The binder covers a surface made mostly of β-strands on a peptidase C39-like domain-containing protein from Rhodobacterales. It is a 70-residue minibinder that meets this surface largely through strands of its own. Every complex described here is a model, and every binding outcome is a prediction drawn from those models, with nothing measured.

Target sequence: MNRRDVLGGGAAACIATTMPGLARAGAAHGCYRAQPGEVRCQVGFPDAPFIDPQDCRSSCWANCLAYVLTGYGMSVSAGSVLWHMRRTGACGRDNDAARLMAATGGWVDDTGRSFLVTARRLGDLAAETPSQEAFAPLVEALSARPLIVGSAGHSMVLTEMSYVDAPGRPMRPETLTLRDPWTGTANLRHLAPAEAPERLFAVDIRIRRM

Starting binder: MLDVKYTLEKVEDLDGKPLYRIEFIFYYEDGTVDASRKFFVPREDFTEEDRKLLEEVERKLKELFRKYRR

Co-folded model of the target and the binder:
């Protein structure tokens, strides 16, 4: 993938039609030259709405899935996610990449609309040794939709990412902007440097209406 | 306690057009970012009045945060 192709204005024009629940959030991305030889880029949804906070009758991964499905315009609560997937809530932070992958299949939202979900794990967002093969698909996905990210013990929604594109250097994320359902933290926040988990997974959730 | 700062950075778009990148950052005492908002304006369109407005917005927000901190 060409670095310039990832951040062309065409991606911004497509986002409102695929994510009607985020239309008011507005897709924003683009690149600028901060200093000679250094291009800085940002991709995602800077005005993304708040995520519903987790309580004992929900769970972080379920709140994140409900958030993304609602972004597509489906009426889906965290409780509906748990019911659909035959799980119960959790009082603490939790995370289950395998559970999120199991979301693939047929769904009915709370107003009776049928849709298909495809869940796909993207590459890891390892802070120390980013994979170039994993980076481009991540940027492409985030230009169209929020992603579910997490590591051991916690799931969050990635709504925006910045990165640096400089000659001779691999591209990697610099700032990850999150909607965090855990009530012990801010809803909108950046991933803190101390949280730099060695394996931060990302899950891409797509739907098709029936 | 929540605080705020803004930055005003000279940058260019990919075609070399001169811009300012303006960012307001809301953060806690431990440095955790609560929110930020970024936008670009052409440098030729940016006035001294605009700069004064940015400074005033930052100052008034700091005043409110100090008044209602918990």

All mutations are in the binder. Each mutant is built on the running best and compared with it, beginning with the starting design.

What does E12Q+L14M do?

Prediction: The pair is expected to make little difference and is not kept. In the binder's first strand, Gln12 preserves Glu12's backbone hydrogen bond with target Arg33 and also packs against that residue. In the adjoining loop, Met14 retains Leu14's contacts with target Cys31, Val39 and the Arg33 backbone bond, adding packing on Tyr32 and Arg33. These extra contacts bring no apparent gain.

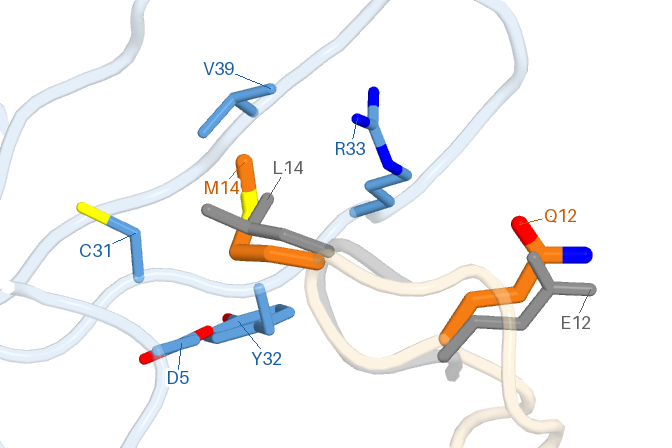
E12Q+L14M near target Cys31, Tyr32, Arg33 and Val39, with old side chains gray, new ones orange and target residues blue. Throughout, dashed lines are the polar contacts of just the one model drawn; a bond that most other predictions lack is treated as absent in the text.

How does L14F fare?

Prediction: It is expected to hurt, and Leu14 stays. Leucine rests against target Cys31 and Val39, whereas the mutant cannot be placed reliably on the target. A rigid ring may fit here less well than a flexible aliphatic chain.

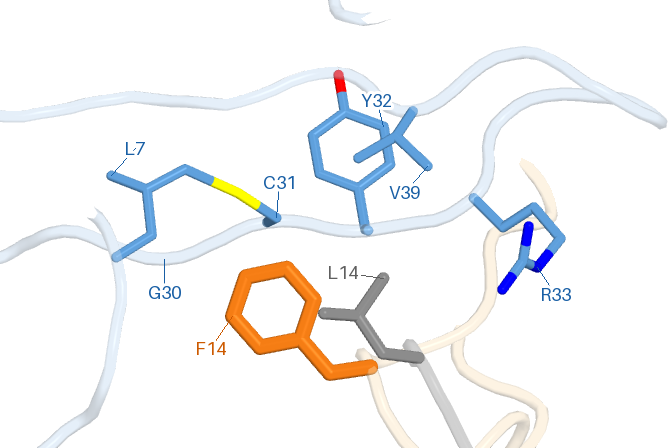
L14F laid onto the earlier design's pose, beside target Cys31, Tyr32, Arg33 and Val39.

What follows from K38V+F40L?

Prediction: Together they are expected to hurt. In the binder's third strand, Lys38 lies against target Gln42 and Phe40 against target Tyr32. The mutant's binding position is uncertain. Losing the aromatic pairing could matter, but the two mutations cannot be judged separately.

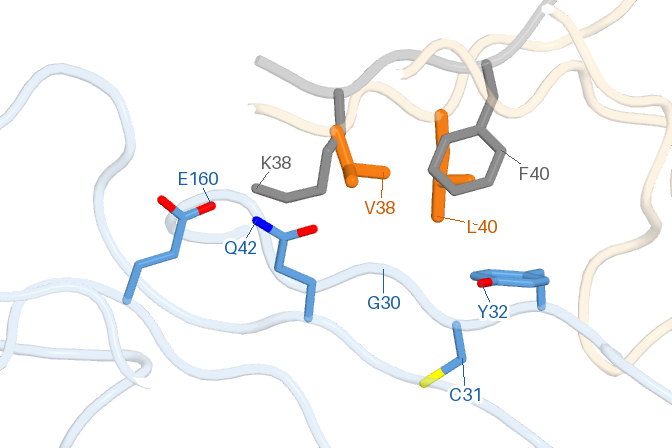
K38V+F40L near target Tyr32, Gln42 and Glu160.

What happens with A35W?

Prediction: No real change is expected, so it is set aside. Ala35, in the third strand, only grazes target Leu188. Tryptophan spreads over target Leu188 and His190, and binder Ser36 gains hydrogen bonds to His190. The contacts do not explain why this earns nothing.

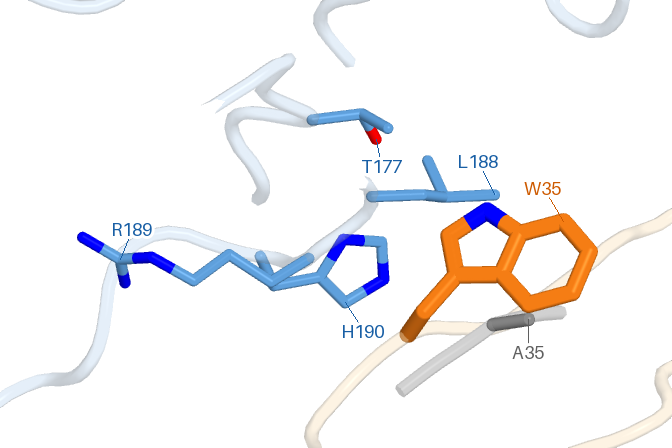
A35W beside target Thr177, Leu188, Arg189 and His190.

What is the effect of K38D?

Prediction: This mutation is expected to help, and the mutant becomes the running best. Asp38 gives up lysine's packing on target Gln42 and makes no steady contact itself. Its neighbor, binder Arg37, gains packing on target Pro46 and a salt bridge to target Glu160. The benefit may therefore be indirect, with the charge reversal helping to position the arginine.

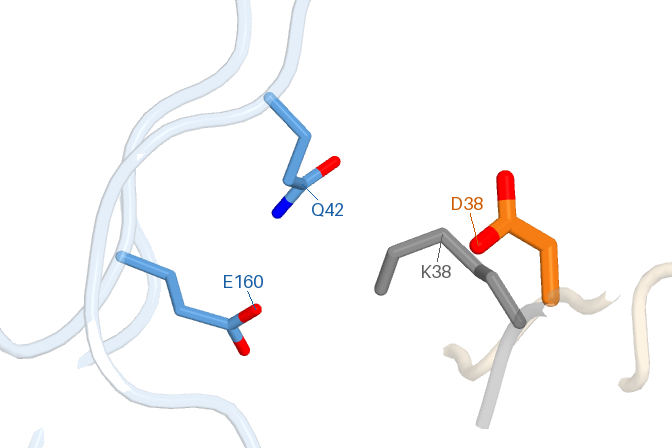
K38D near target Gln42 and Glu160.

How does the binder respond to V33S+F40W?

Prediction: The combination is expected to hurt. Val33, in a binder loop, packs against target His190, while Phe40 meets target Tyr32. Serine offers less nonpolar surface and tryptophan needs more room. Either could be responsible, as the model gives no dependable arrangement to inspect.

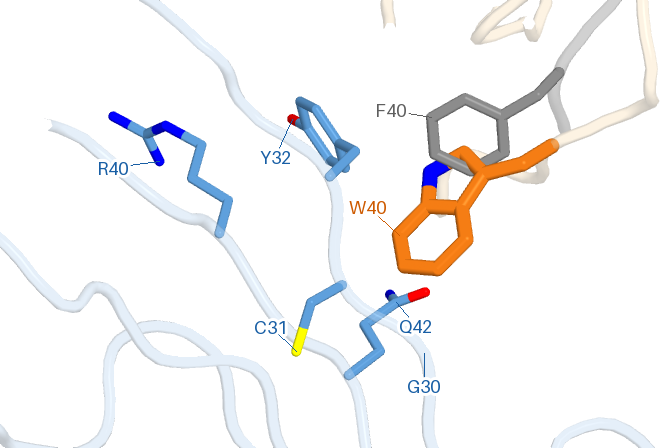
The F40W mutation of V33S+F40W, near target Cys31, Tyr32 and Gln42.

What about V33I+F40A?

Prediction: These are expected to hurt badly, and the binder has no convincing placement. Isoleucine slightly enlarges the side chain next to target His190, while alanine removes the ring that met target Tyr32. The missing ring is the likelier cause, though this mutant does not isolate it.

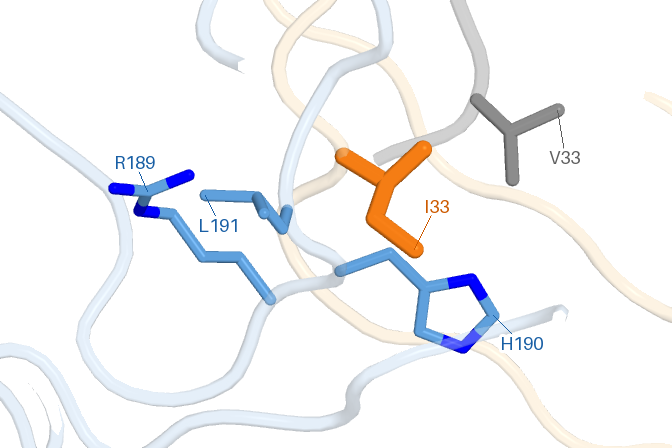
The V33I mutation of V33I+F40A, laid onto the earlier design's pose near target Arg189, His190 and Leu191.

What does E9I bring?

Prediction: It is expected to hurt severely. Glu9, in the first strand, only brushes target Ala34, yet with isoleucine the complex can no longer be modeled with confidence. So light a contact does not account for the size of the loss.

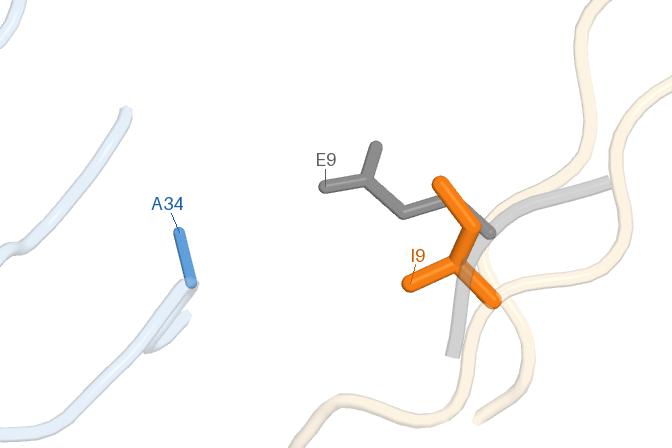
E9I near target Ala34.

How does L14E+S36D compare?

Prediction: The pair is expected to hurt greatly, leaving the binding position unresolved. In the running best, Leu14 packs on target Tyr32, Arg33 and Val39, and third-strand Ser36 lightly touches target His190. Both become acidic. Putting a charge into the leucine's largely nonpolar seat is probably costly, but Asp36 may contribute.

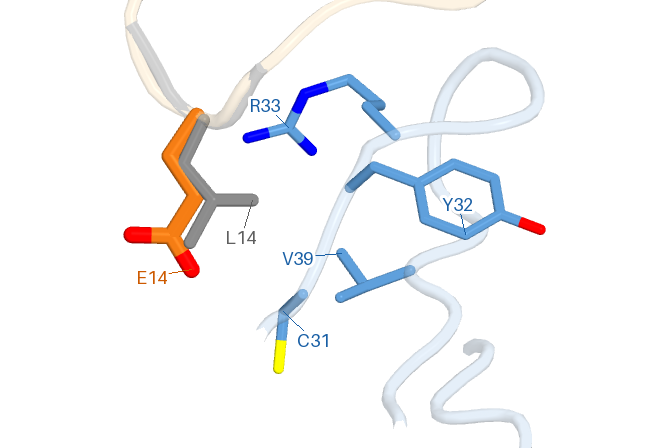
The L14E mutation of L14E+S36D, laid onto the earlier design's pose near target Cys31, Tyr32, Arg33 and Val39.

What comes of E12P+R21L?

Prediction: This mutant is expected to hurt substantially, and it has no trustworthy placement. Glu12 pairs backbone to backbone with target Arg33, and second-strand Arg21 both packs on and hydrogen-bonds to target Tyr32. Proline lacks a backbone NH and disrupts strands, while leucine's side chain cannot hydrogen-bond. Either change could undo this part of the interface.

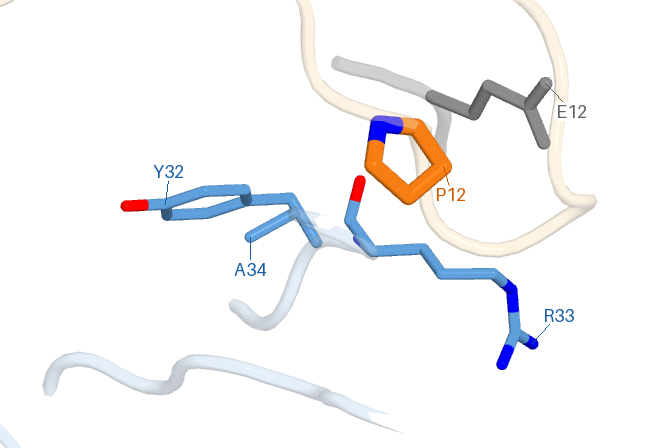
The E12P mutation of E12P+R21L, laid onto the earlier design's pose beside target Tyr32, Arg33 and Ala34.

What does A35W do with Asp38 present?

Prediction: Here it is expected to help, and it joins the running best. Alanine's faint contact with target His190 gives way to broad packing on target Leu188 and His190. The binder shifts, with its Ser36 gaining a hydrogen bond to His190 and its Val33 losing contact there. The same mutation was neutral alongside Lys38, so its value seems to depend on the rest of the binder.

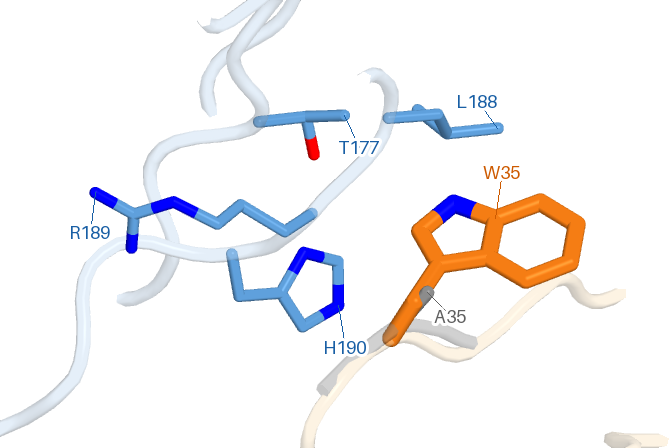
A35W in the Asp38 binder, beside target Thr177, Leu188, Arg189 and His190.

How does K10M turn out?

Prediction: It is expected to hurt. First-strand Lys10 just reaches target Ala34, whereas methionine makes no lasting contact. The binder moves and its Leu14 comes away from target Tyr32, which may explain the loss better than anything at position 10 itself.

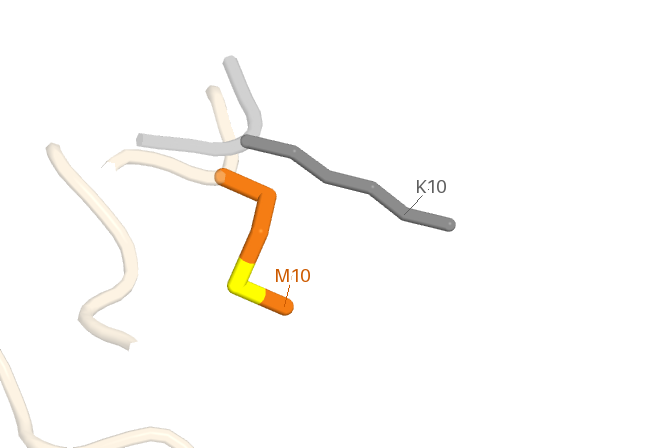
K10M, with no target residue near enough to be drawn.

What is the outcome of L19M+F40Y?

Prediction: The two are expected to hurt heavily, and the binder's placement becomes unreliable. Second-strand Leu19 has no steady target contact, while tyrosine adds a hydroxyl to the ring that packs on target Tyr32. Every mutant lacking Phe40 has fared worse, which points to that position, although each carries a second mutation.

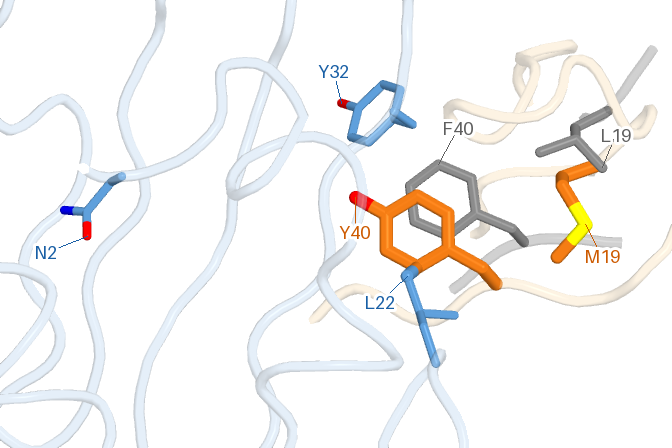
L19M+F40Y, with target Asn2, Leu22 and Tyr32.

What does D13T+D34L change?

Prediction: The pair is expected to help greatly, and both mutations enter the running best. Thr13, in the first strand, only skims target Arg33, as aspartate did. In the third strand, Leu34 keeps the backbone hydrogen bond with target His190 and adds packing on target Arg189, whose long aliphatic stem can suit a leucine. That is a plausible source of the gain, but the binder also shifts and sheds two negative charges, and neither mutation is tested alone.

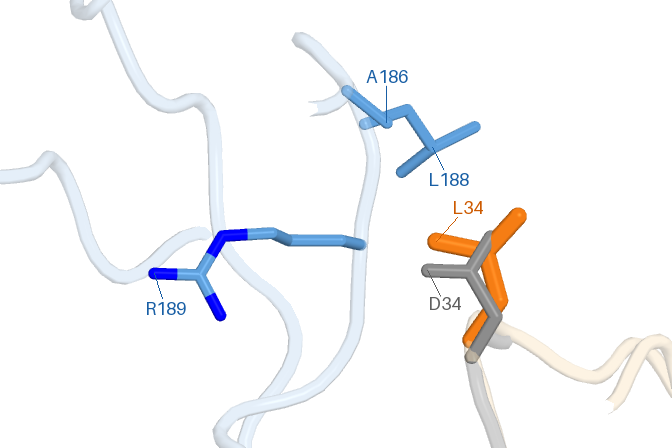
The D34L mutation of D13T+D34L, near target Ala186, Leu188 and Arg189.

How does D38I perform?

Prediction: It is expected to hurt, so Asp38 stays. Aspartate grazes target Gln42, and isoleucine does little more, brushing target Gln42 and Met19. The binder shifts, and its Arg37 trades the salt bridge with target Glu160 for one with target Asp47, its partner in the starting design. This supports the idea that Asp38 acts through its neighbor.

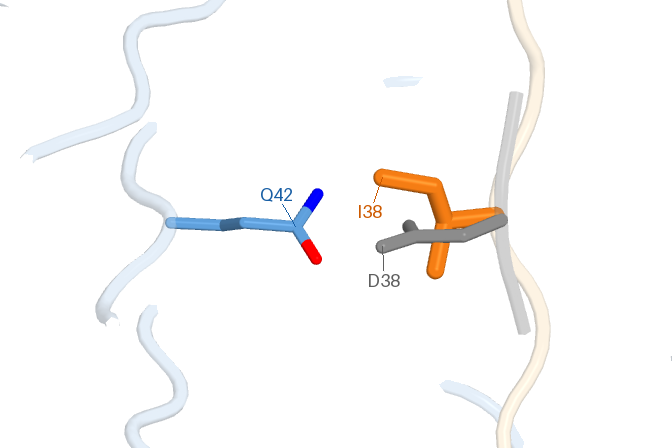
D38I near target Gln42, with the old binder laid onto the new pose.

What does L14F do in the current running best?

Prediction: It is expected to hurt sharply. Leu14 packs on target Cys31, Tyr32 and Val39. Phenylalanine keeps Cys31, Val39 and the backbone bond to target Arg33, and gains packing on Arg33, but it loses Tyr32 as the binder moves. The ring seems to fit only by displacing the binder.

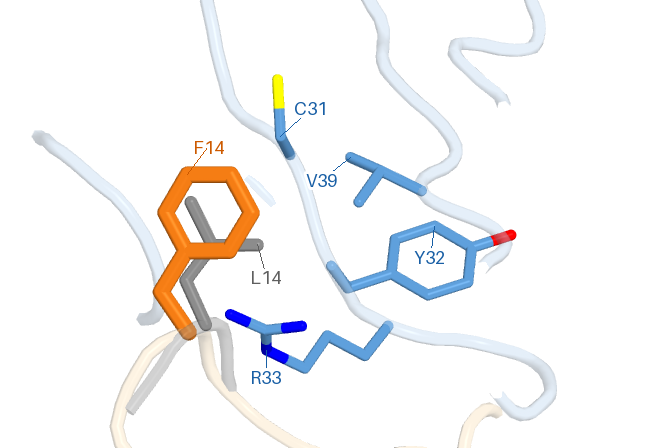
L14F beside target Cys31, Tyr32, Arg33 and Val39.

How does L14Y behave?

Prediction: It too is expected to hurt badly. Tyrosine retains the packing on target Cys31 and Val39 and the backbone bond to target Arg33, but again the binder shifts and leucine's contact with target Tyr32 disappears. The shared result suggests that aromatic shape is the problem, with or without a hydroxyl.

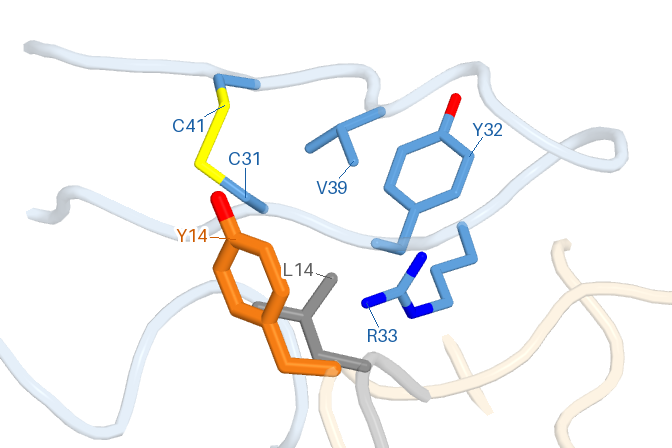
L14Y beside target Cys31, Tyr32, Arg33, Val39 and Cys41.

The best design overall carries D13T+D34L+A35W+K38D. It is predicted to bind far better than the starting design, and its interface is modeled with confidence.

Final binder: MLDVKYTLEKVETLDGKPLYRIEFIFYYEDGTVLWSRDFFVPREDFTEEDRKLLEEVERKLKELFRKYRR

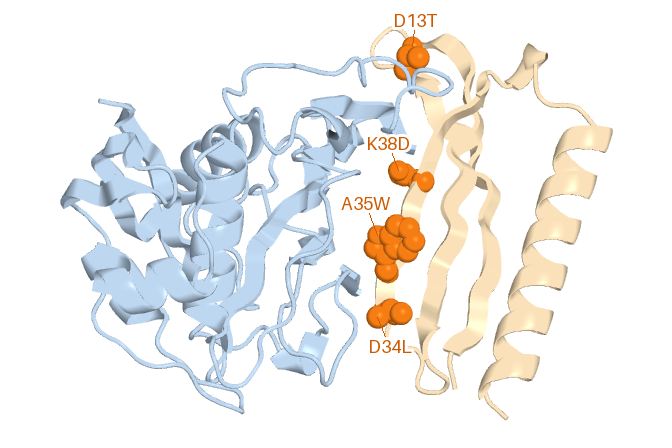
The whole final complex, with the target pale blue, the binder pale orange and side chains that differ from the start shown as orange spheres.

The predictions favor a binder that hydrogen-bonds through its backbone to two target strands, from position 12 to target Arg33 and from position 34 to target His190. Around target Tyr32 they favor keeping Val11, the hydrogen-bonding Arg21 and the plain aromatic ring of Phe40, although these were never varied singly. Position 14 suits an aliphatic side chain against target Cys31, Tyr32 and Val39, with leucine retained and methionine apparently tolerated.

Along target Leu188 to His190, the models favor a large aromatic at binder position 35, a small hydrogen-bonding serine at 36 and leucine at 34, the last supported only together with Thr13. Binder Arg37 is best placed against target Pro46 and Glu160, an arrangement seen with aspartate at 38. The predictions argue against rings at 14, hydrophobic replacements at 9, 10 and 38 and, less certainly, acids at 14 and 36, proline at 12, or any substitute for Phe40.